Interviewer: The target is an (S)-ureidoglycine aminohydrolase cupin domain-containing protein from Vigna: MSNVIEKLGLKIIRNPPEEMLTELGVRQWTRWSCPPKSFHWIYGFKETCYILEGKVKITIKNESVEIVAGDLVVFPKGMSCTWDILVAVDKHFSYA

The starting nanobody, numbered sequentially like the target, is: QVQLVESGGGLVQAGGSLRLSCAASGSSLSFLLMGWYRQAPGKERELVAAILTNGRTDYADSVKGRFTISRDNAKNTVYLQMNSLKPEDTAVYYCNFEPSGWYVTDDNPGQYWGKGTPVTVSS

Predicted starting complex, target first:
């Protein structure tokens, strides 16, 4: 079961159907992993990512949203945010 | 350790041009993304332009048509040609390189930043 959340400029599709992942080619995208850590990030390009494992709090200004395994997330170009990785992350991503 | 060094900043009259460059040294890393960002006093750092290894570019709307980003992969160097400069372009300009690597550690923070090169555009 999937639902769509639009919050803080992020688009989050929770538990997208496998058909959507296949159509987008998600599992052929670049893989990225990071242990629990906090860091700042500014996006040079729009990034779409699919979270395989982990839990991350994304903070923009003073507001936060949590992304977790099974989330397909779109970060707009130019977004400045803090990643607080609470559980080690494993994801696919693309600059499309 | 990766060290990014910007150059080419300075004082220029409105309507003028500057060419910034930024080279990575002390490393044999490959970089997926190279970009230019800027920060005016009292403002947050903002995207100016970015370029991928394959040459695909993107620009902030405020600089489209005036600024051109390019890169030399063999030299691990990014360039920013700034034409038709305006006083609102006044800022410290920073280069940012994202390695082709896929993990973040203390020695690989996921994005490397230069120290910045000041650009002042006088009216």
């Amino acid at each position: 079961m999937s639902n769509v959340i639009e919050k803080l400029g992020l688009k989050i599709i929770r538990n997208p159907p496998e058909e959507m992942l296949t159509e987008l080619g998600v599992r052929q995208w670049t893989r990225w992993s990071c242990p629990p850590k906090s860091f700042h990030w500014i996006y040079g390009f729009k990034e779409t990512c699919y979270i395989l494992e982990g839990k991350v709090k994304i903070t923009i200004k003073n507001e936060s949203v949590e992304i977790v395994a099974g989330d397909l997330v779109v970060f707009p170009k130019g977004m400045s945010c803090t990643w607080d990785i609470l559980v080690a992350v494993d994801k696919h991503f693309s600059y499309a | 350790q990766v060290q990014l060094v910007e150059s080419g900043g300075g004082l220029v009259q409105a309507g003028g041009s500057l060419r910034l460059s930024c080279a990575a040294s002390g490393s044999s890393l490959s970089f997926l993304l190279m970009g230019w960002y800027r920060q005016a006093p009292g403002k947050e750092r903002e995207l100016v332009a970015a370029i991928l290894t394959n040459g695909r570019t993107d620009y902030a709307d405020s600089v489209k048509g005036r600024f051109t980003i390019s890169r030399d992969n063999a030299k691990n160097t990014v360039y920013l040609q700034m034409n038709s400069l305006k006083p609102e372009d006044t800022a410290v300009y920073y280069c940012n390189f994202e390695p082709s690597g896929w993990y973040v550690t203390d020695d690989n923070p996921g994005q490397y930043w230069g120290k910045g090169t000041p650009v002042t555009v006088s009216s």

Designer: All structures and effects on binding here are computed, not measured.

Interviewer: In the first trial, is the predicted effect of the binder substitution p.Arg56Lys enhancing, neutral or detrimental?

Designer: Neutral, so the starting design remains the reference. In CDR2, either positive side chain rests against target Phe45. The hydrogen bond shifts from the backbone of target Tyr95 to that of Ala96, apparently an even trade.

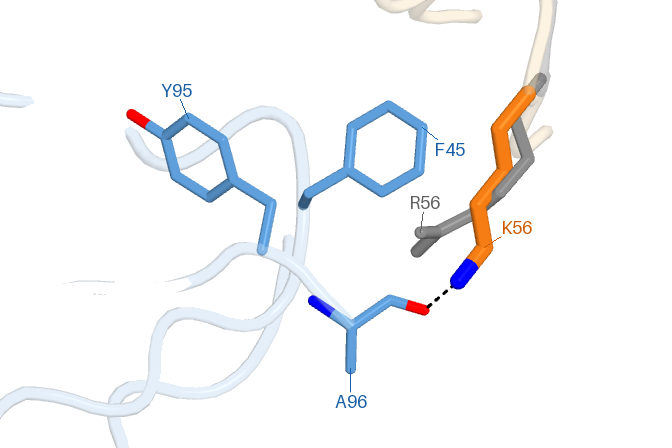
Binder p.Arg56Lys beside target Phe45, Tyr95 and Ala96, with the old side chain gray, the new orange and the target blue. Each close-up shows one of several predicted models, with close polar atoms joined by dashes; a bond that most other predictions lack is treated as absent in the text.

Interviewer: Is p.Arg56Lys together with p.Trp102Tyr and p.Gln111Ser predicted to strengthen or weaken binding?

Designer: Predicted to strengthen it, and this becomes the reference. Lys56 behaves as before. In CDR3, Tyr102 only grazes the target, losing tryptophan's backbone bond to target Ser33. Ser111 keeps contact with target Trp41 but loses the bond to target Ile42. These losses don't explain the gain, and no single substitution can be credited.

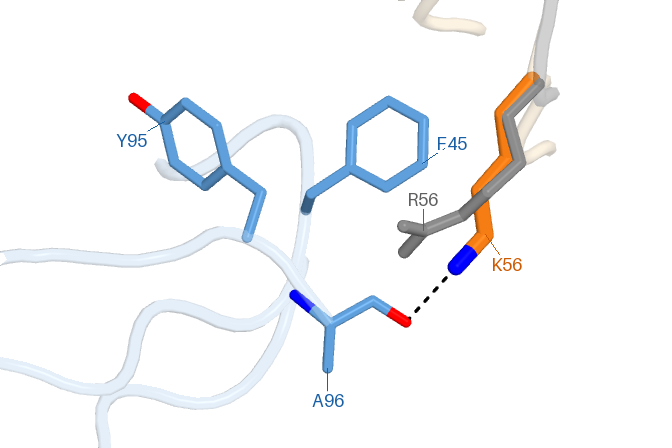
Binder p.Arg56Lys with target Phe45, Tyr95 and Ala96.

Interviewer: Would p.Tyr103Asn be worth keeping for predicted binding?

Designer: Not especially; predicted binding barely changes, so it is left out. This CDR3 residue trades ring contact with target Ser33 for a hydrogen bond to it, suggesting the ring is dispensable.

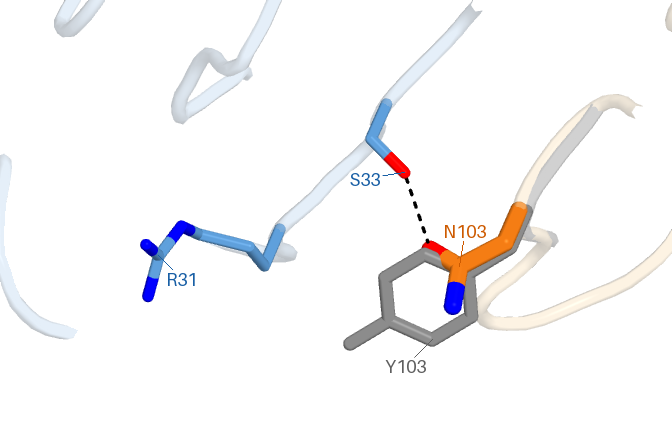
Binder p.Tyr103Asn near target Arg31 and Ser33.

Interviewer: Consider p.Glu98Leu. Does it raise, lower or preserve modelled binding?

Designer: It lowers modelled binding sharply. Glu98 in CDR3 lies against target Trp41 and Tyr95 and hydrogen-bonds to the latter. Leucine's side chain cannot make that bond, a plausible cause, though the variant has no reliable placement to inspect.

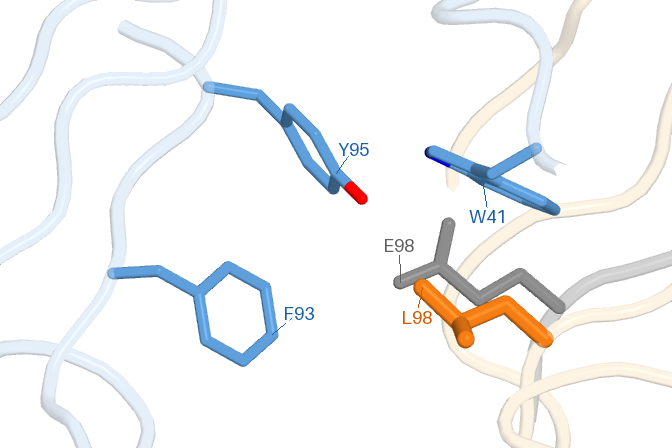
Binder p.Glu98Leu among target Trp41, Phe93 and Tyr95.

Interviewer: Determine whether predicted binding rises after p.Leu33Ile.

Designer: No, it is predicted to fall steeply. Both residues at this CDR1 position touch target Phe45 and Tyr95, but binder Leu52 now loses contact with Tyr95. Isoleucine branches closer to the backbone, which may disturb a closely fitted hydrophobic cluster.

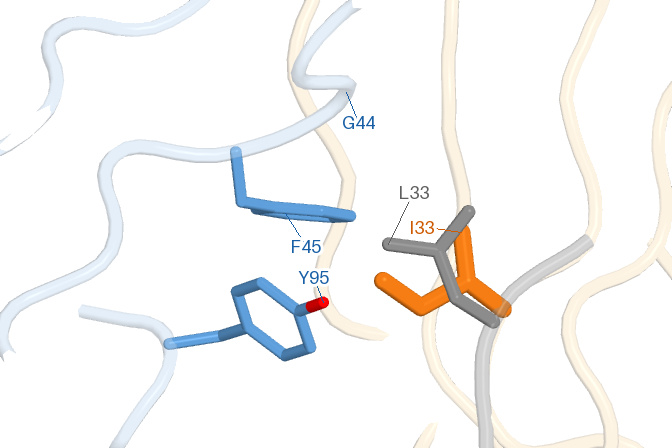
Binder p.Leu33Ile beside target Gly44, Phe45 and Tyr95.

Interviewer: Describe the change in predicted affinity from p.Leu33Val, p.Ala50Leu and p.Leu52Thr.

Designer: Predicted affinity falls far, and the binding arrangement becomes uncertain. In the reference, Leu33 and CDR2's Leu52 cover target Phe45 and Tyr95, while Ala50 sits against target Gly44 and Phe45. Shrinking the leucines while enlarging the alanine probably spoils that fit, though their shares are unknown.

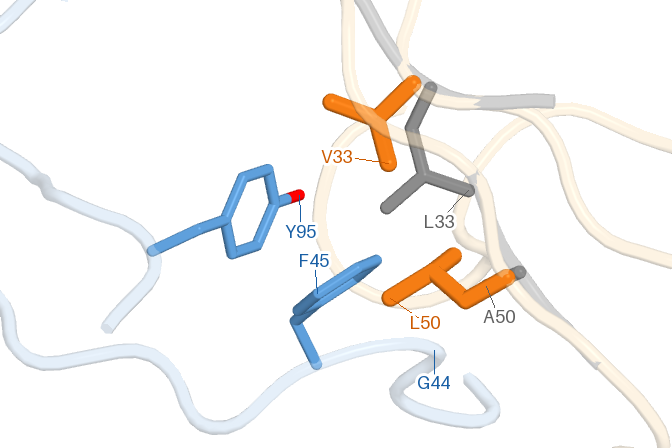
Binder p.Leu33Val and p.Ala50Leu, laid onto the earlier pose, with target Gly44, Phe45 and Tyr95.

Interviewer: Classify the predicted effect of p.Ala50Phe, p.Leu52Ile and p.Val104Glu.

Designer: Strongly detrimental, with no trustworthy complex. Besides reshaping the CDR2 surface facing target Phe45, this puts a charge in CDR3 where valine nestles against target Trp32, Cys34 and Lys37. Crowding or a partly buried charge could be responsible.

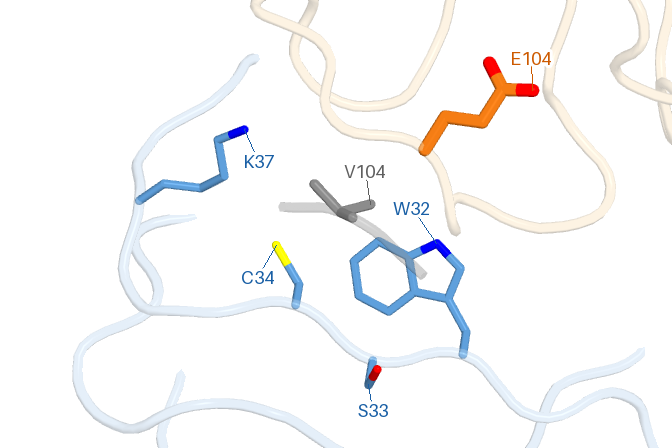
Binder p.Val104Glu, laid onto the earlier pose, with target Trp32, Ser33, Cys34 and Lys37.

Interviewer: Should we expect p.Asp58Lys, p.Tyr59Glu and p.Gly110Gln to strengthen or weaken binding?

Designer: They are predicted to weaken it greatly, leaving the pose unresolved. In CDR2, Asp58 forms a salt bridge with target Lys77, and Tyr59's backbone bonds to the same residue. Gly110 in CDR3 just brushes target Trp41. A new lysine might repel Lys77, but the substitutions cannot be separated.

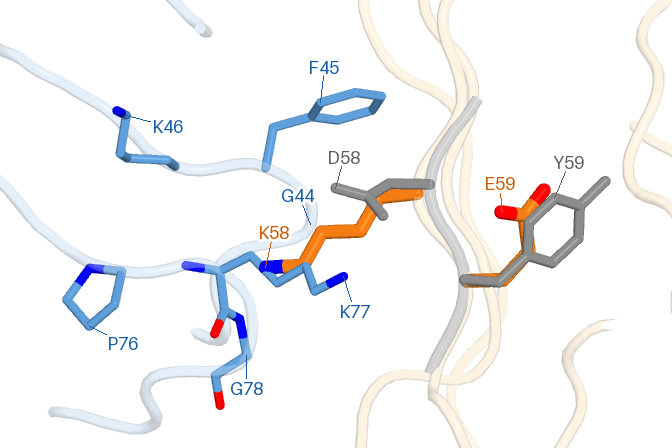
Binder p.Asp58Lys and p.Tyr59Glu, laid onto the earlier pose, near target Gly44, Phe45 and Lys77.

Interviewer: If p.Leu32Ser were adopted, would it help predicted binding?

Designer: No, predicted binding declines heavily. Leu32 in CDR1 lies against target Phe93 and Tyr95, whereas small, polar serine makes no lasting contact. Binder Lys56 also loses its bond to target Ala96, so the leucine may steady this whole edge.

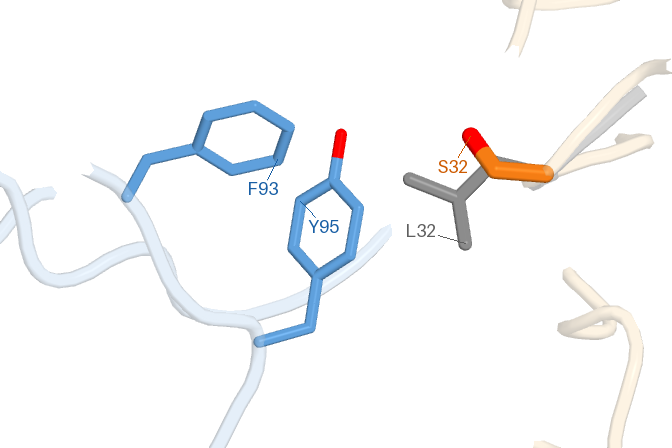
Binder p.Leu32Ser with target Phe93 and Tyr95.

Interviewer: Take p.Asp58Ser. Does it raise, lower or preserve computed binding?

Designer: It raises computed binding and joins the reference. The salt bridge to target Lys77 goes, but serine stays against target Phe45 and hydrogen-bonds to the backbone of target Gly44. Binder Tyr102 also gains a backbone bond to target Ser33. A short hydrogen-bond donor seems to suit this spot better than a charge.

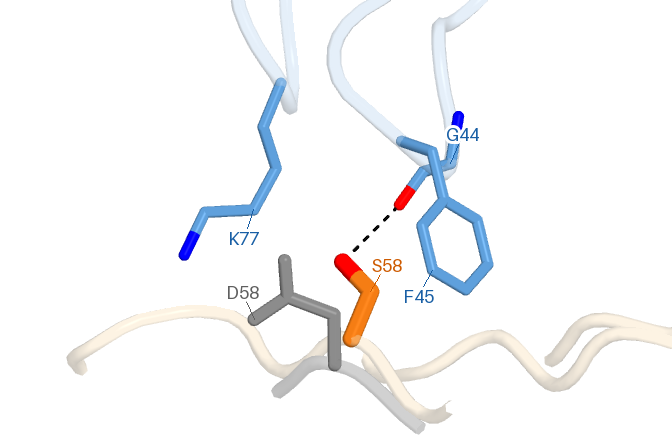
Binder p.Asp58Ser with target Gly44, Phe45 and Lys77.

Interviewer: Does predicted binding rise after p.Asp106Glu?

Designer: No, the prediction stays flat, and Asp106 remains. Neither acid holds a steady contact from this CDR3 position, so the extra length probably has little to act on.

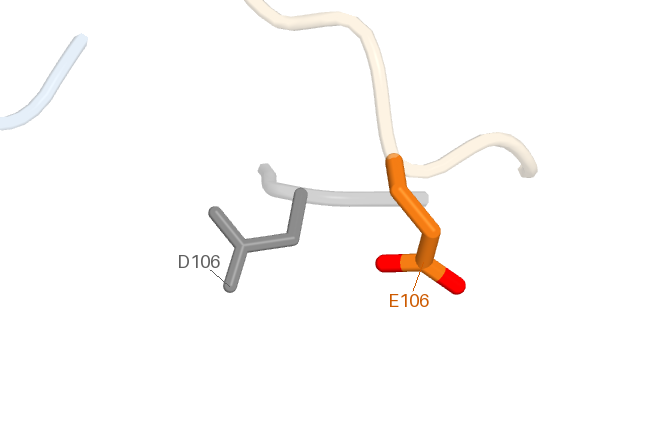
Binder p.Asp106Glu, with no target residue close enough to draw.

Interviewer: How does predicted affinity respond to p.Ile51Tyr, p.Thr57Ile and p.Ser58Met?

Designer: Predicted affinity drops steeply, and no dependable pose emerges. Ile51 and Thr57 in CDR2 only skim target Phe45. Methionine removes the serine hydroxyl near target Gly44, and all the replacements add bulk, but the cause remains open.

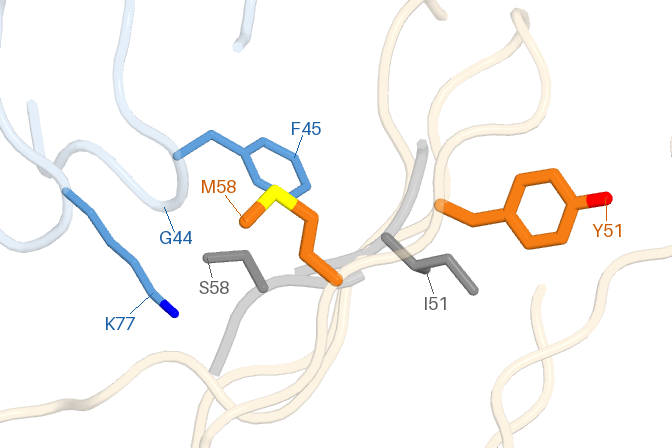
Binder p.Ser58Met and p.Ile51Tyr near target Gly44, Phe45 and Lys77.

Interviewer: Is p.Leu29Ile enhancing, neutral or detrimental in the predictions?

Designer: Strongly detrimental. Neither residue at this CDR1 position keeps hold of the target, yet binder Leu32 loses target Phe93 and Tyr95, and binder Tyr102 loses its bond to target Ser33. Leu29 probably supports the loop shape that presents Leu32.

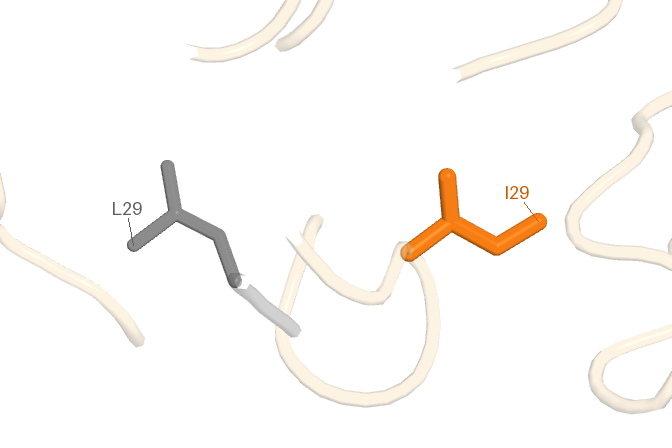
Binder p.Leu29Ile, with the old binder laid onto the new pose and no target residue close enough to draw.

Interviewer: Is the p.Thr57Val variant predicted to strengthen or weaken binding?

Designer: Neither; predicted binding stays about the same, so Thr57 stays. These similarly shaped residues both just graze target Phe45, and the hydroxyl seems unimportant. Binder Glu98 loses some contact with target Tyr95 without evident cost.

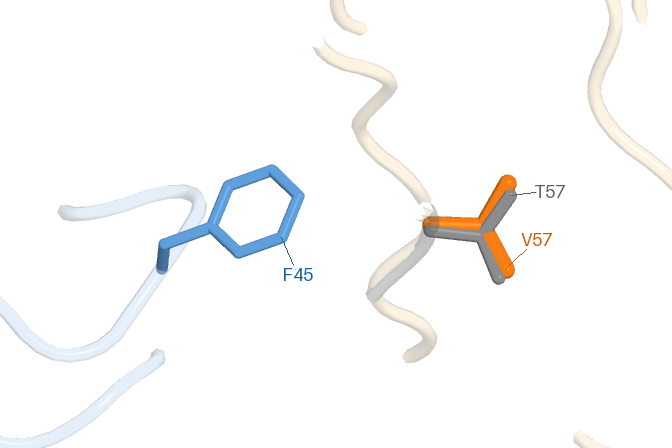
Binder p.Thr57Val beside target Phe45.

Interviewer: Judging by the predictions, would p.Gly110Pro be worth keeping?

Designer: Yes, predicted binding improves, and it enters the reference. Where glycine hardly reached target Trp41, proline's ring settles against target Lys37, Phe39 and Trp41. Binder Val104 also gains contact with target Pro35. Proline likely fills an aromatic-lined space and may stiffen CDR3.

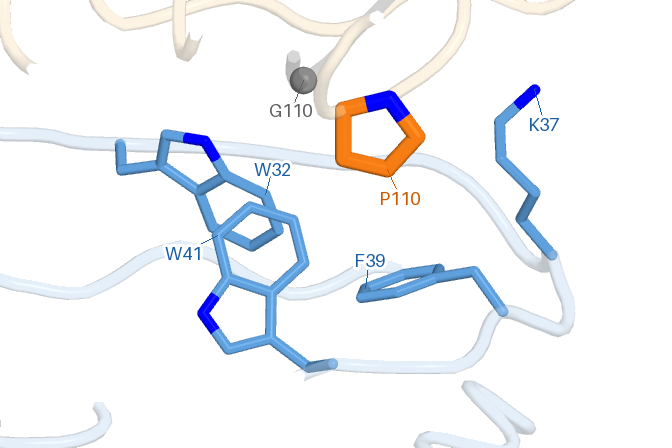
Binder p.Gly110Pro with target Trp32, Lys37, Phe39 and Trp41.

Interviewer: Consider p.Leu52Pro. Is modelled binding raised, lowered or preserved?

Designer: Lowered, by a large margin in the model. Leucine spans target Phe45 and Tyr95, while proline reaches only Phe45. The shorter reach probably matters, and proline may also distort the CDR2 backbone.

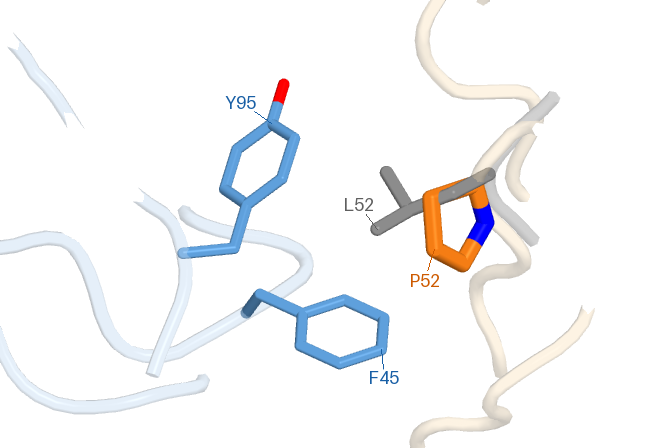
Binder p.Leu52Pro with target Phe45 and Tyr95.

Interviewer: Determine whether expected binding rises after p.Asn108Gln.

Designer: No, it is expected to stay level, so the reference stands. This CDR3 residue bonds to target Lys37 through its backbone, which either side chain allows. Nearby, binder Asp106 gains a bond to Lys37 while binder Pro110 loses touch with it.

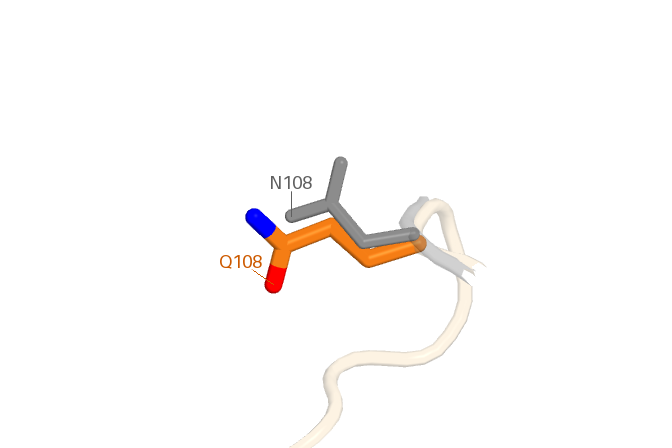
Binder p.Asn108Gln, with no target residue close enough to draw.

Interviewer: Describe the change in predicted affinity with p.Leu52Tyr, p.Tyr103Ser and p.Asp106Tyr.

Designer: Predicted affinity falls, though less drastically than with proline at 52. Tyr52 still touches target Phe45 and Tyr95, Ser103 bonds to target Ser33, and Tyr106 engages target Pro35 and Lys37. Binder Pro110 loses Lys37, but that also happened without cost in the previous trial, so the contacts don't explain the decline.

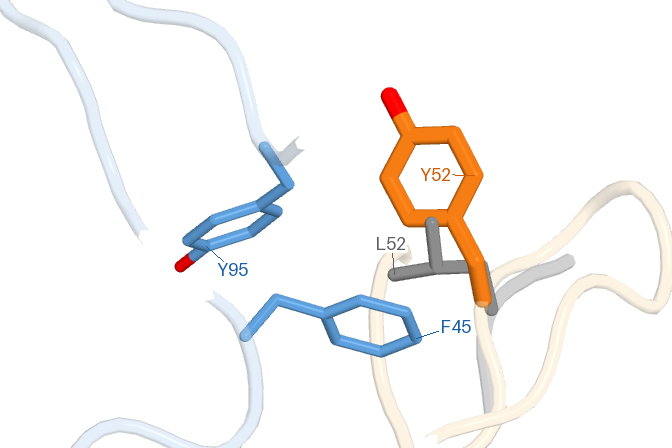
Binder p.Leu52Tyr beside target Phe45 and Tyr95.

Interviewer: Classify the predicted effect of p.Ala50Ile on affinity.

Designer: Strongly detrimental in the prediction. Isoleucine still meets target Gly44 and Phe45, but binder framework residue Leu47 loses target Lys77 and Gly78, and binder Tyr59 loses its bond to Lys77. Despite a new bond from binder Ser58 to Lys77, the bulk seems to wedge the surfaces apart, consistent with the earlier leucine and phenylalanine variants.

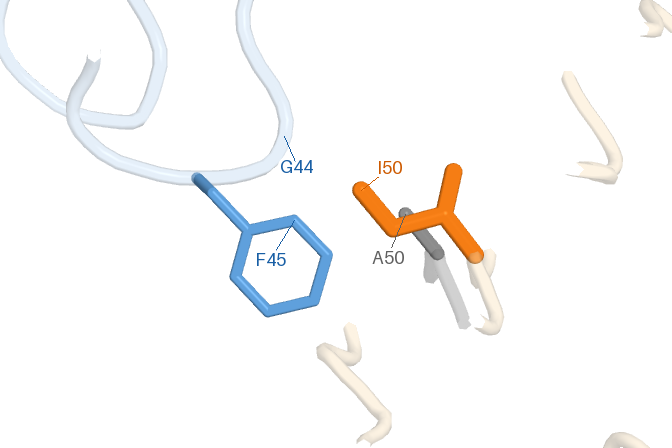
Binder p.Ala50Ile against target Gly44 and Phe45.

Interviewer: Which design comes out best overall?

Designer: The reference carrying p.Arg56Lys, p.Asp58Ser, p.Trp102Tyr, p.Gly110Pro and p.Gln111Ser. Its interface is confidently modelled, and it is predicted to bind far better than the start: QVQLVESGGGLVQAGGSLRLSCAASGSSLSFLLMGWYRQAPGKERELVAAILTNGKTSYADSVKGRFTISRDNAKNTVYLQMNSLKPEDTAVYYCNFEPSGYYVTDDNPPSYWGKGTPVTVSS

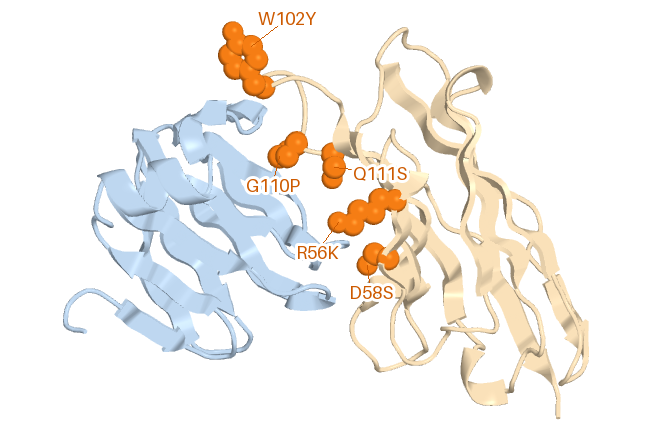
The final complex, target pale blue and binder pale orange, with side chains that differ from the start as orange spheres.

Interviewer: What does this target want from a binder?

Designer: The predictions favor covering its aromatic residues with closely fitted side chains. Binder Leu32, Leu33 and Leu52 cover target Phe45, Phe93 and Tyr95, with Leu29 apparently supporting them. Binder position 50 should stay small against target Gly44, and 58 does best with serine bonding to that glycine's backbone. In CDR3, they favor Glu98 bonding to target Tyr95, proline at 110 against target Phe39 and Trp41, and keeping Val104 against target Trp32 and Cys34.

Binder positions 56, 57, 103, 106 and 108 tolerate some change. The predictions argue against bulk at 50, a nonpolar residue at 98, and shortening or rebranching those leucines, where even isoleucine can be costly.